# Mutating a minibinder against PrtN

The target is the pyocin activator protein PrtN, and the binder is a helical miniprotein of 89 residues.

Target sequence: MNTAFLLMAQYNGAAVVPLEKVCADYFSHLTPAKLSQKATAGEIDLPIVRIETSQKAARGVHLQDLAAWIDARRAAAQKENDQLQGRR

Starting design: SNSLFYIMAVVERLAELVGEMAKKDPEGVKKVVELMEKTDSVEEVLKEASKIFPEHAKELEKIKEAYKDPQKFLRVLYNLSKHILAQLQ

Predicted starting complex, target first:
Amino acid sequence: MNTAFLLMAQYNGAAVVPLEKVCADYFSHLTPAKLSQKATAGEIDLPIVRIETSQKAARGVHLQDLAAWIDARRAAAQKENDQLQGRR
Amino acid sequence: SNSLFYIMAVVERLAELVGEMAKKDPEGVKKVVELMEKTDSVEEVLKEASKIFPEHAKELEKIKEAYKDPQKFLRVLYNLSKHILAQLQ
Repeated sequence: MNTAFLLMAQYNGAAVVPLEKVCADYFSHLTPAKLSQKATAGEIDLPIVRIETSQKAARGVHLQDLAAWIDARRAAAQKENDQLQGRR
Repeated sequence: SNSLFYIMAVVERLAELVGEMAKKDPEGVKKVVELMEKTDSVEEVLKEASKIFPEHAKELEKIKEAYKDPQKFLRVLYNLSKHILAQLQ
């Protein structure tokens, strides 16, 4: 089962998920403002999009970008675990 | 394990379980989907699903308990079931 499929089920097929929902589900230790700040600063590799061209427009995360971030974090966690256990 | 992936692990487990159910008895899953189109009651849906798939009843309850909002569990179950049934046709 791929990550994008699971996210589509979680978010009712939305192509762009509101930033507040992403934050509550996957970044519960941050506020949406802090998540956006870290993403903009490059500390979190998660592109933030505006639903409209206005700077006041609601912000979101493209579902495929969230899937890629999740997959990258899973891969990084597996690599760290393998190194701690002495595997190559 | 990695707690950042808890919610994704829960959704993935539910998807695997629905996949097993649909492979064994797709008409049974269709009945559960039809029920979810008629009611918002998580208890009614779990009762019917457990009746049709008694071998999965305990795990379905465990997955439902992982959700703080039972209505979110029901929505995800519905979306997964509809999608998985569509792939079998």

All structures here are computed, and each effect on binding is a judgment drawn from how a structure prediction model rates the interface, not a measurement. The starting design has no reliable placement on the target, so none of its contacts can be described with confidence. Mutations always refer to the binder, and each variant is built on and compared with the best design so far.

## Variant 1

Phe5His changes the binder's N-terminal loop, Ile7Thr changes helix 1, and Lys72Leu and His83Val change helix 5. None of the old residues has an established partner.

The combination is a predicted loss. The binder still does not settle on the target, so contacts cannot explain the result, and the starting design stays.

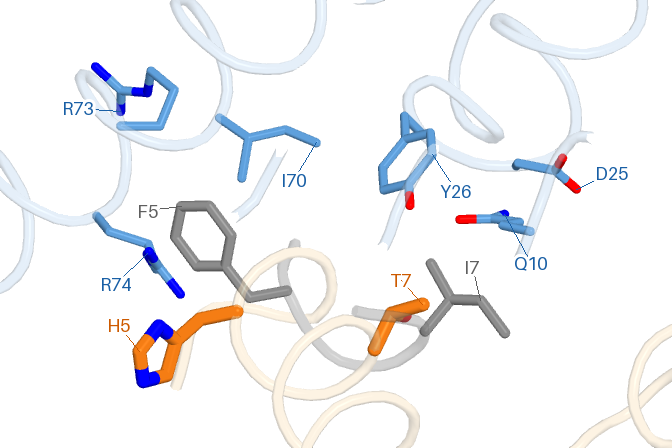
Ile7Thr and Phe5His with target Asp25, Tyr26, Ile70 and Arg73, with old side chains in gray, new ones in orange and target residues in blue. Only one of the repeated predictions is pictured each time, with dashes for its possible hydrogen bonds; some don't hold up in repeat predictions, and the text doesn't count them.

## Variant 2

Phe5Asp and Met8Asp put acids in the N-terminal loop and helix 1, while Asn79Tyr and His83Tyr put aromatic rings on helix 5. The original contacts are again unknown.

These mutations are predicted to be harmful and are dropped. The placement remains uncertain, leaving no structural basis for blaming any one of them.

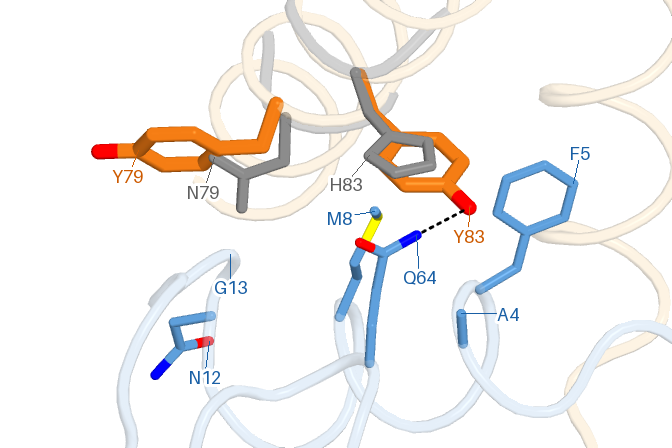
Asn79Tyr and His83Tyr with target Phe5, Met8 and Asn12, the old binder overlaid on the new pose.

## Variant 3

Lys72Arg exchanges one positive side chain for another on helix 5, where the lysine has no defined partner.

The result is a large predicted gain, and this becomes the best design so far. The binder now takes up a definite position, with Arg72 forming a salt bridge to target Asp25. Since lysine is also positive, charge alone is an unlikely explanation. Arginine reaches farther, and its flat guanidinium group can engage both oxygens of a carboxylate, which may help anchor the binder.

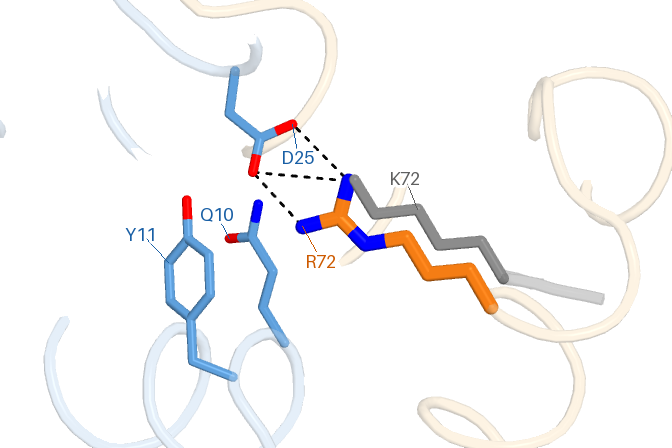
Lys72Arg with target Gln10, Tyr11 and Asp25.

## Variant 4

His83Met lies farther along helix 5, where the histidine rests against target Phe5.

This mutation is predicted to be helpful and is kept. Met83 still meets target Phe5 and also reaches target Met8 and Ala9. Nearby, binder Gln87 picks up target Phe5, while binder Leu80 loses it and binder Val76 leaves target Ala9. A flexible, nonpolar side chain probably fits this hydrophobic patch better than a polar ring does.

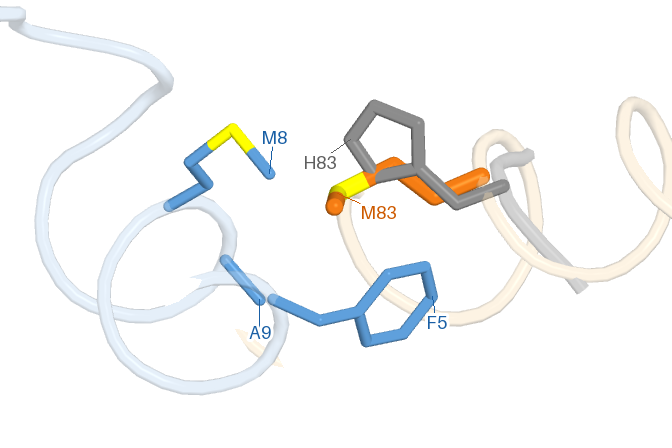
His83Met with target Phe5, Met8 and Ala9.

## Variant 5

The mutations are Phe5Met, Val11Ala, Ala15Thr and Ile84Val. Binder Phe5 lies against target Arg73 and Arg74, Val11 against target Leu6, Ala15 against target Met1, and Ile84 against target Met1 and Phe5.

A large predicted loss follows, and the set is discarded. The binder no longer has a dependable position. Trimming side chains at 11 and 84 may remove needed hydrophobic surface, but the individual effects cannot be separated.

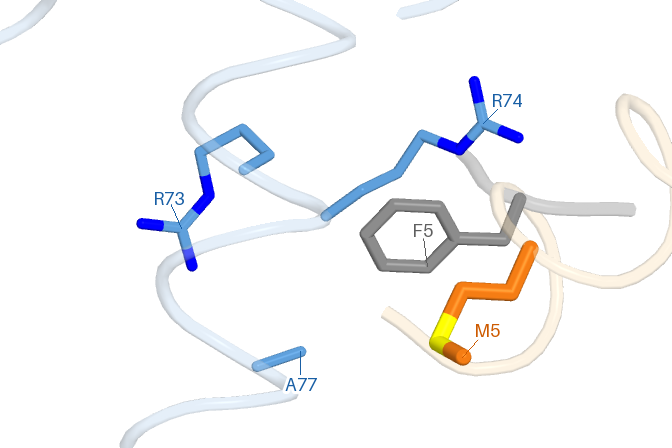
Phe5Met with target Arg73, Arg74 and Ala77.

## Variant 6

Arg75Tyr and Asn79Thr sit one turn apart on helix 5. Arg75 leans on target Asn12. Asn79 touches target Ala9 and hydrogen bonds to both the Ala9 backbone and target Asn12.

The pair is predicted to be very harmful and is not kept. Tyr75 stays against target Asn12 and adds a hydrogen bond to it, whereas Thr79 retains only the contact with target Ala9. Asparagine's amide can donate and accept hydrogen bonds farther out than threonine's hydroxyl. Losing those bonds is a plausible cause, although neither mutation is tested alone.

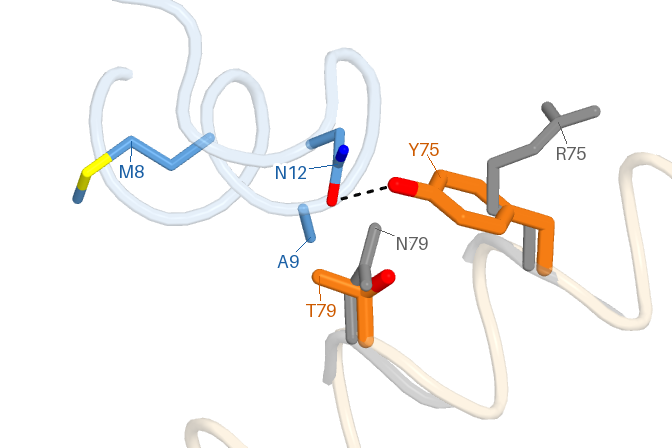
Asn79Thr and Arg75Tyr with target Met8, Ala9 and Asn12.

## Variant 7

Ala9Asp and Val11Ile are both on helix 1. Binder Ala9 has no consistent partner, and Val11 touches target Leu6.

Together they give a predicted gain, and both are carried forward. Asp9 forms a salt bridge with target Arg74, and the longer Ile11 reaches target Gln10 as well as Leu6. The new charge pair, the fuller packing or both could account for the improvement.

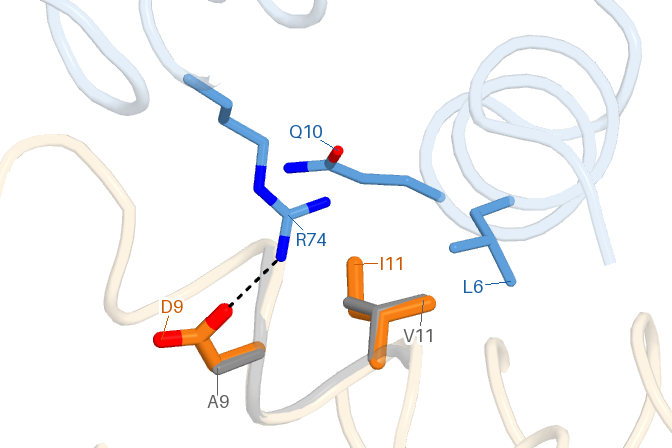
Val11Ile and Ala9Asp with target Leu6, Gln10 and Arg74.

## Variant 8

Ala15Gly removes a methyl group on helix 1 that rests on target Met1.

The mutation is predicted to be harmless but offers no advantage, so the best design so far is unchanged. Gly15 only grazes target Met1, suggesting that this contact with the target's N-terminus contributes little.

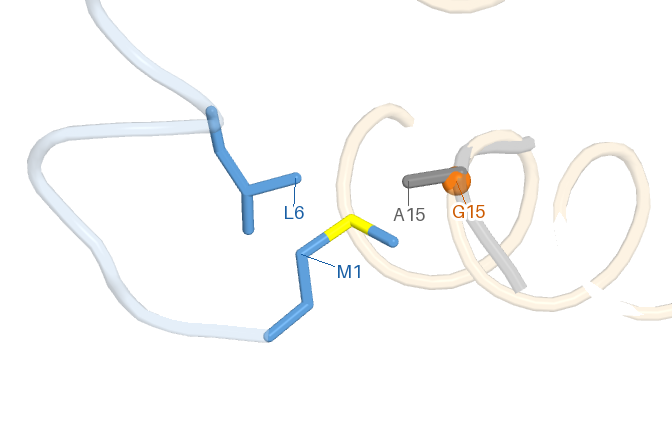
Ala15Gly with target Met1 and Leu6.

## Variant 9

Met8Ile alters a helix 1 residue nestled among target Leu6, Leu7, Tyr26 and Ile70.

Predicted binding is essentially unchanged, and methionine stays. Ile8 keeps target Leu6, Leu7 and Ile70, gives up Tyr26, and meets Thr3 and Arg74. This hydrophobic pocket appears to accept either a straight or a branched nonpolar side chain of this size.

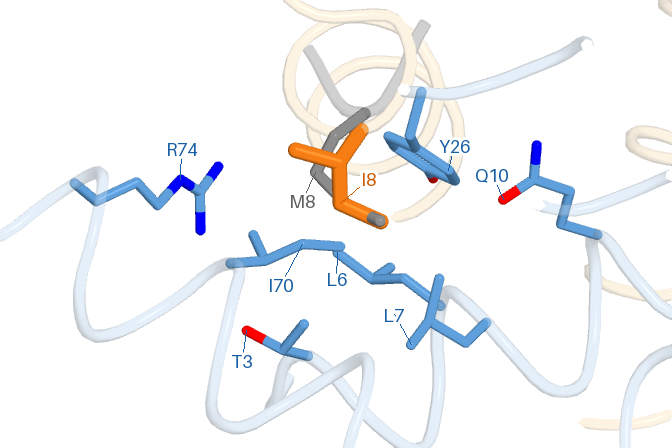
Met8Ile with target Thr3, Leu6, Leu7, Tyr26, Ile70 and Arg74.

## Variant 10

This variant combines Asn2Ser, Asp9Ala, Met83His and Ile84Tyr. Asn2, in the N-terminal loop, brushes target Ser28, and Asp9 pairs with target Arg74. Met83 covers target Phe5, Met8 and Ala9, while Ile84 touches target Met1 and Phe5.

The outcome is a large predicted loss, and nothing is retained. Binder Ser2 and Ala9 have no lasting contacts, and His83 and Tyr84 touch only target Phe5. Binder Gln87 loses that ring, though Glu12 gains target Met1. Returning to histidine undoes the substitution favored in variant 4, and the missing salt bridge and bulkier residue at 84 may add to the cost.

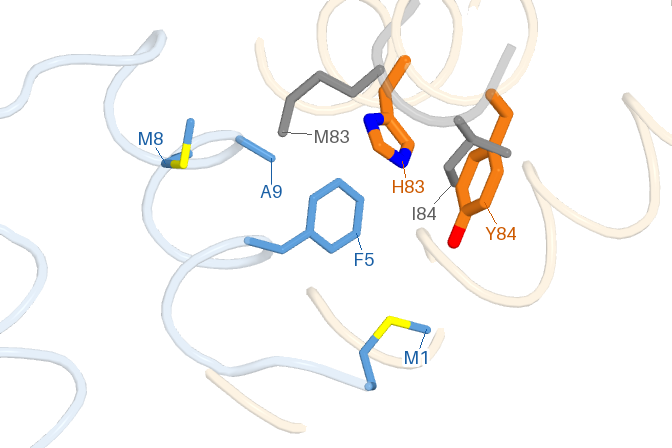
Met83His and Ile84Tyr with target Met1, Phe5, Met8 and Ala9.

## Variant 11

Arg72Asn replaces the helix 5 residue that pairs with target Asp25.

It is predicted to be harmful, so arginine stays. The short, neutral Asn72 finds no regular partner, and a new hydrogen bond from binder Arg75 to the backbone of target Gln10 apparently does not compensate. This single mutation supports the importance of the salt bridge.

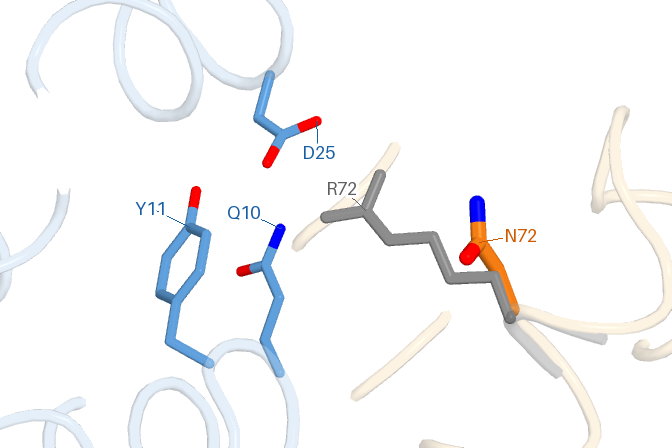
Arg72Asn with target Gln10, Tyr11 and Asp25.

## Variant 12

Glu12Asn changes a helix 1 residue that lies against target Leu6 and forms a salt bridge with target Arg74.

The prediction is neutral, and the mutation is not adopted. Binder Asn12 keeps the contact with target Leu6 but loses the bridge. Binder Asp9 already pairs with the same arginine, which may make another acid dispensable. Salt bridges are evidently not all equally valuable in these models.

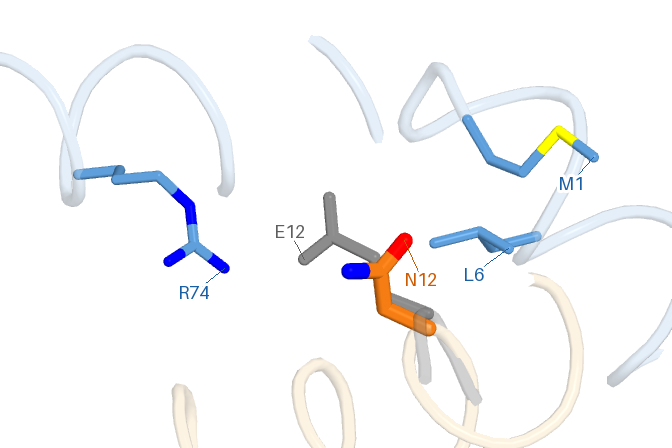
Glu12Asn with target Met1, Leu6 and Arg74.

## Variant 13

Glu16Ser shortens a helix 1 side chain that only skims target Met1.

There is neither a predicted gain nor a loss, and Glu16 remains. Ser16 is just as marginal to the interface, which probably explains the tolerance. Binder Met8 also slips away from target Tyr26 without evident cost.

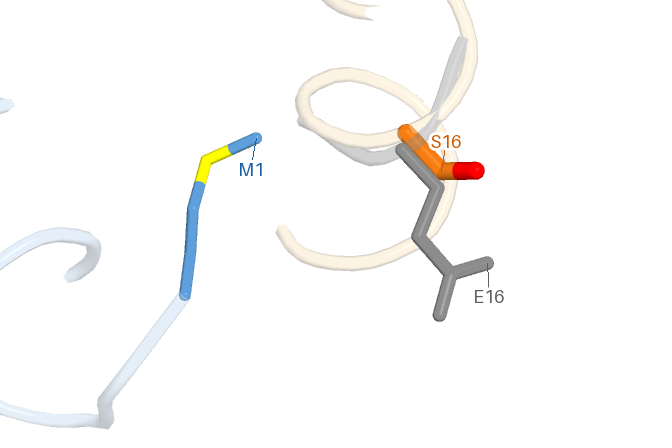
Glu16Ser with target Met1.

## Variant 14

Ile11Gln puts a polar side chain on helix 1, where isoleucine sits against target Leu6 and Gln10.

This brings a large predicted loss, and Ile11 is retained. Gln11 hydrogen bonds to target Gln10 but no longer covers target Leu6. Both valine and isoleucine cover that leucine, so nonpolar contact seems to matter much more here than a hydrogen bond that water could also supply.

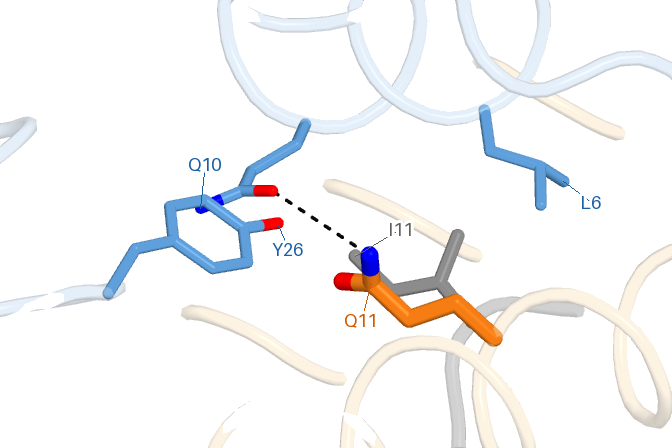
Ile11Gln with target Leu6, Gln10 and Tyr26.

## Variant 15

Phe5Leu, Ile7Leu, Ala15Gly and Asp40Asn are made together. Binder Phe5 contacts target Ile70, Arg73 and Arg74, Ile7 contacts target Tyr26, and Ala15 contacts target Met1. Asp40 is in a loop with no persistent contact.

The set is predicted to be helpful and becomes the best design so far. Leu5 keeps the same partners, binder Leu7 now rests against target Asp25, and binder Leu4 shifts from target Trp69 to His29. Gly15 hardly reaches target Met1, and Asn40 remains unengaged. Because Ala15Gly was neutral alone, a better fit of the binder's N-terminal segment is a reasonable guess, but no single mutation can be credited.

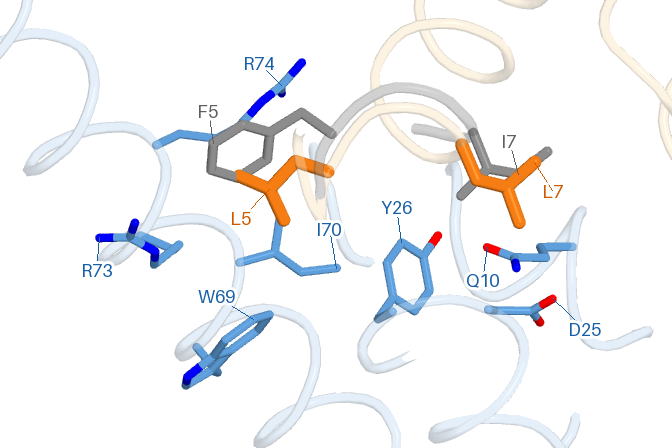
Phe5Leu and Ile7Leu with target Asp25, Tyr26, Trp69, Ile70, Arg73 and Arg74.

## Variant 16

Glu16Asn removes a charge from helix 1, at a position that now has no steady partner.

The change is predicted to be harmless, with no benefit to carry forward. Asn16 makes glancing contact with target Met1, while binder Ile84 loses touch with that residue. As with serine, position 16 seems too peripheral to matter much.

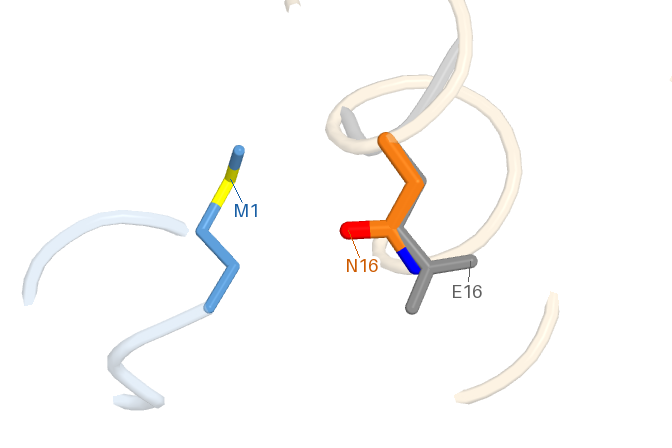
Glu16Asn with target Met1.

## Variant 17

The mutations are Leu4Phe, Met8Gly, Arg72Phe and Asn79Asp. Binder Leu4 touches target His29, and binder Met8 sits among target Thr3, Leu6, Leu7, Tyr26 and Ile70. Arg72 pairs with target Asp25, and Asn79 hydrogen bonds to target Asn12 and the Ala9 backbone.

This combination is predicted to be strongly harmful and is rejected. The model can no longer place the binder reliably. Glycine cannot fill the pocket, phenylalanine cannot form a salt bridge, and aspartate lacks asparagine's side-chain hydrogen bond donor, so several causes are plausible.

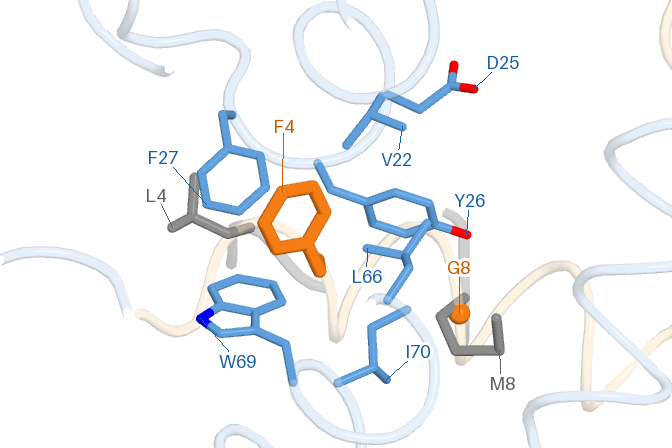
Met8Gly and Leu4Phe with target Tyr26, Phe27, Trp69 and Ile70, the variant overlaid on the earlier design's pose.

## Variant 18

Glu16Asn returns alongside Lys62Glu, a charge reversal on helix 4. Neither old residue consistently contacts the target.

Predicted binding holds level, and neither mutation is kept. Asn16 again brushes target Met1 as binder Ile84 leaves it, and Glu62 has no partner. The resemblance to variant 16 suggests that the charge at 62 has little influence.

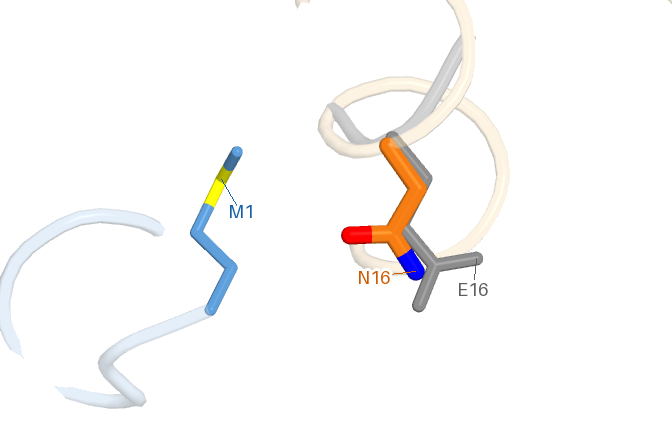
Glu16Asn with target Met1.

## Variant 19

Met8Glu is paired with Arg75Met. Binder Met8 occupies the pocket formed by target Thr3, Leu6, Leu7, Tyr26 and Ile70, and Arg75 lies against target Asn12.

The pair produces a large predicted loss and is set aside. Glu8 keeps target Tyr26 and Ile70 and forms a salt bridge with target Arg73, but loses Thr3, Leu6 and Leu7. Binder Leu4 leaves target His29 and Leu5 leaves target Ile70 and Arg73, though binder Leu7 gains target Tyr26. Met75 still touches target Asn12. A charge in the hydrophobic pocket is the likelier cause, although a cost from losing Arg75 cannot be excluded.

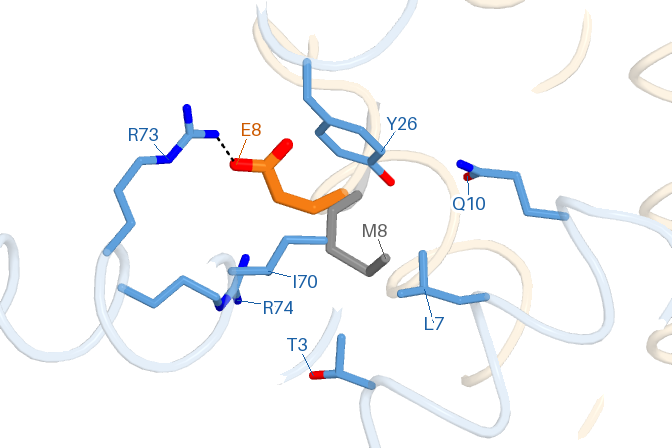
Met8Glu with target Thr3, Leu7, Tyr26, Ile70 and Arg73.

## The final design

The best design overall is variant 15, which carries Phe5Leu, Ile7Leu, Ala9Asp, Val11Ile, Ala15Gly, Asp40Asn, Lys72Arg and His83Met. It represents a large predicted gain over the start, and its interface is modelled with confidence.

Final sequence: SNSLLYLMDVIERLGELVGEMAKKDPEGVKKVVELMEKTNSVEEVLKEASKIFPEHAKELEKIKEAYKDPQRFLRVLYNLSKMILAQLQ

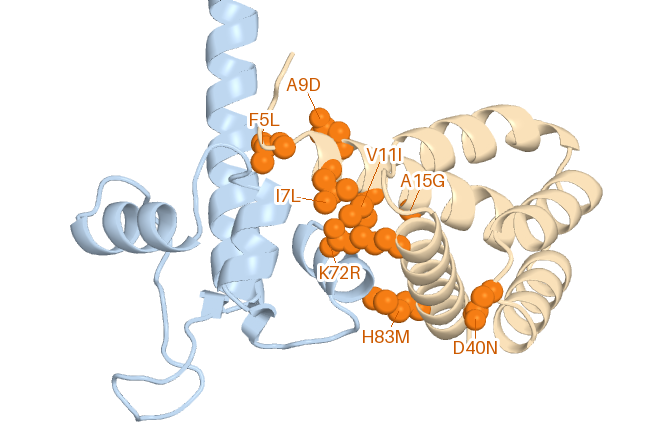
The final complex, with the target in pale blue, the binder in pale orange and side chains that differ from the start as orange spheres.

## What the predictions favor against PrtN

The predictions favor a binder that covers the target's N-terminal helix and its neighbors with nonpolar side chains, supported by well-placed polar anchors. On helix 5, the clearest preferences are arginine at 72 for target Asp25 and methionine at 83 for target Phe5, Met8 and Ala9. Binder Leu80, Ile84 and Gln87 extend that patch. Asn79 hydrogen bonds to target Asn12 and the Ala9 backbone, with Arg75 alongside. Both look worth keeping, though they were changed only in combinations.

On helix 1, the models favor methionine or isoleucine at 8, in the pocket around target Leu6, Leu7 and Ile70, and a nonpolar residue such as isoleucine at 11, over target Leu6. An acid at 9 to meet target Arg74 and leucines at 5 and 7 belong to favorable combinations, although their separate contributions are unknown. Positions 12, 15, 16 and 62 tolerate the substitutions tried.

The changes to avoid are a polar residue at 11, the loss of arginine at 72, histidine at 83 and, less certainly, an acid or glycine at 8. In these predictions, a new hydrogen bond or salt bridge does not make up for leaving the target's hydrophobic surface uncovered.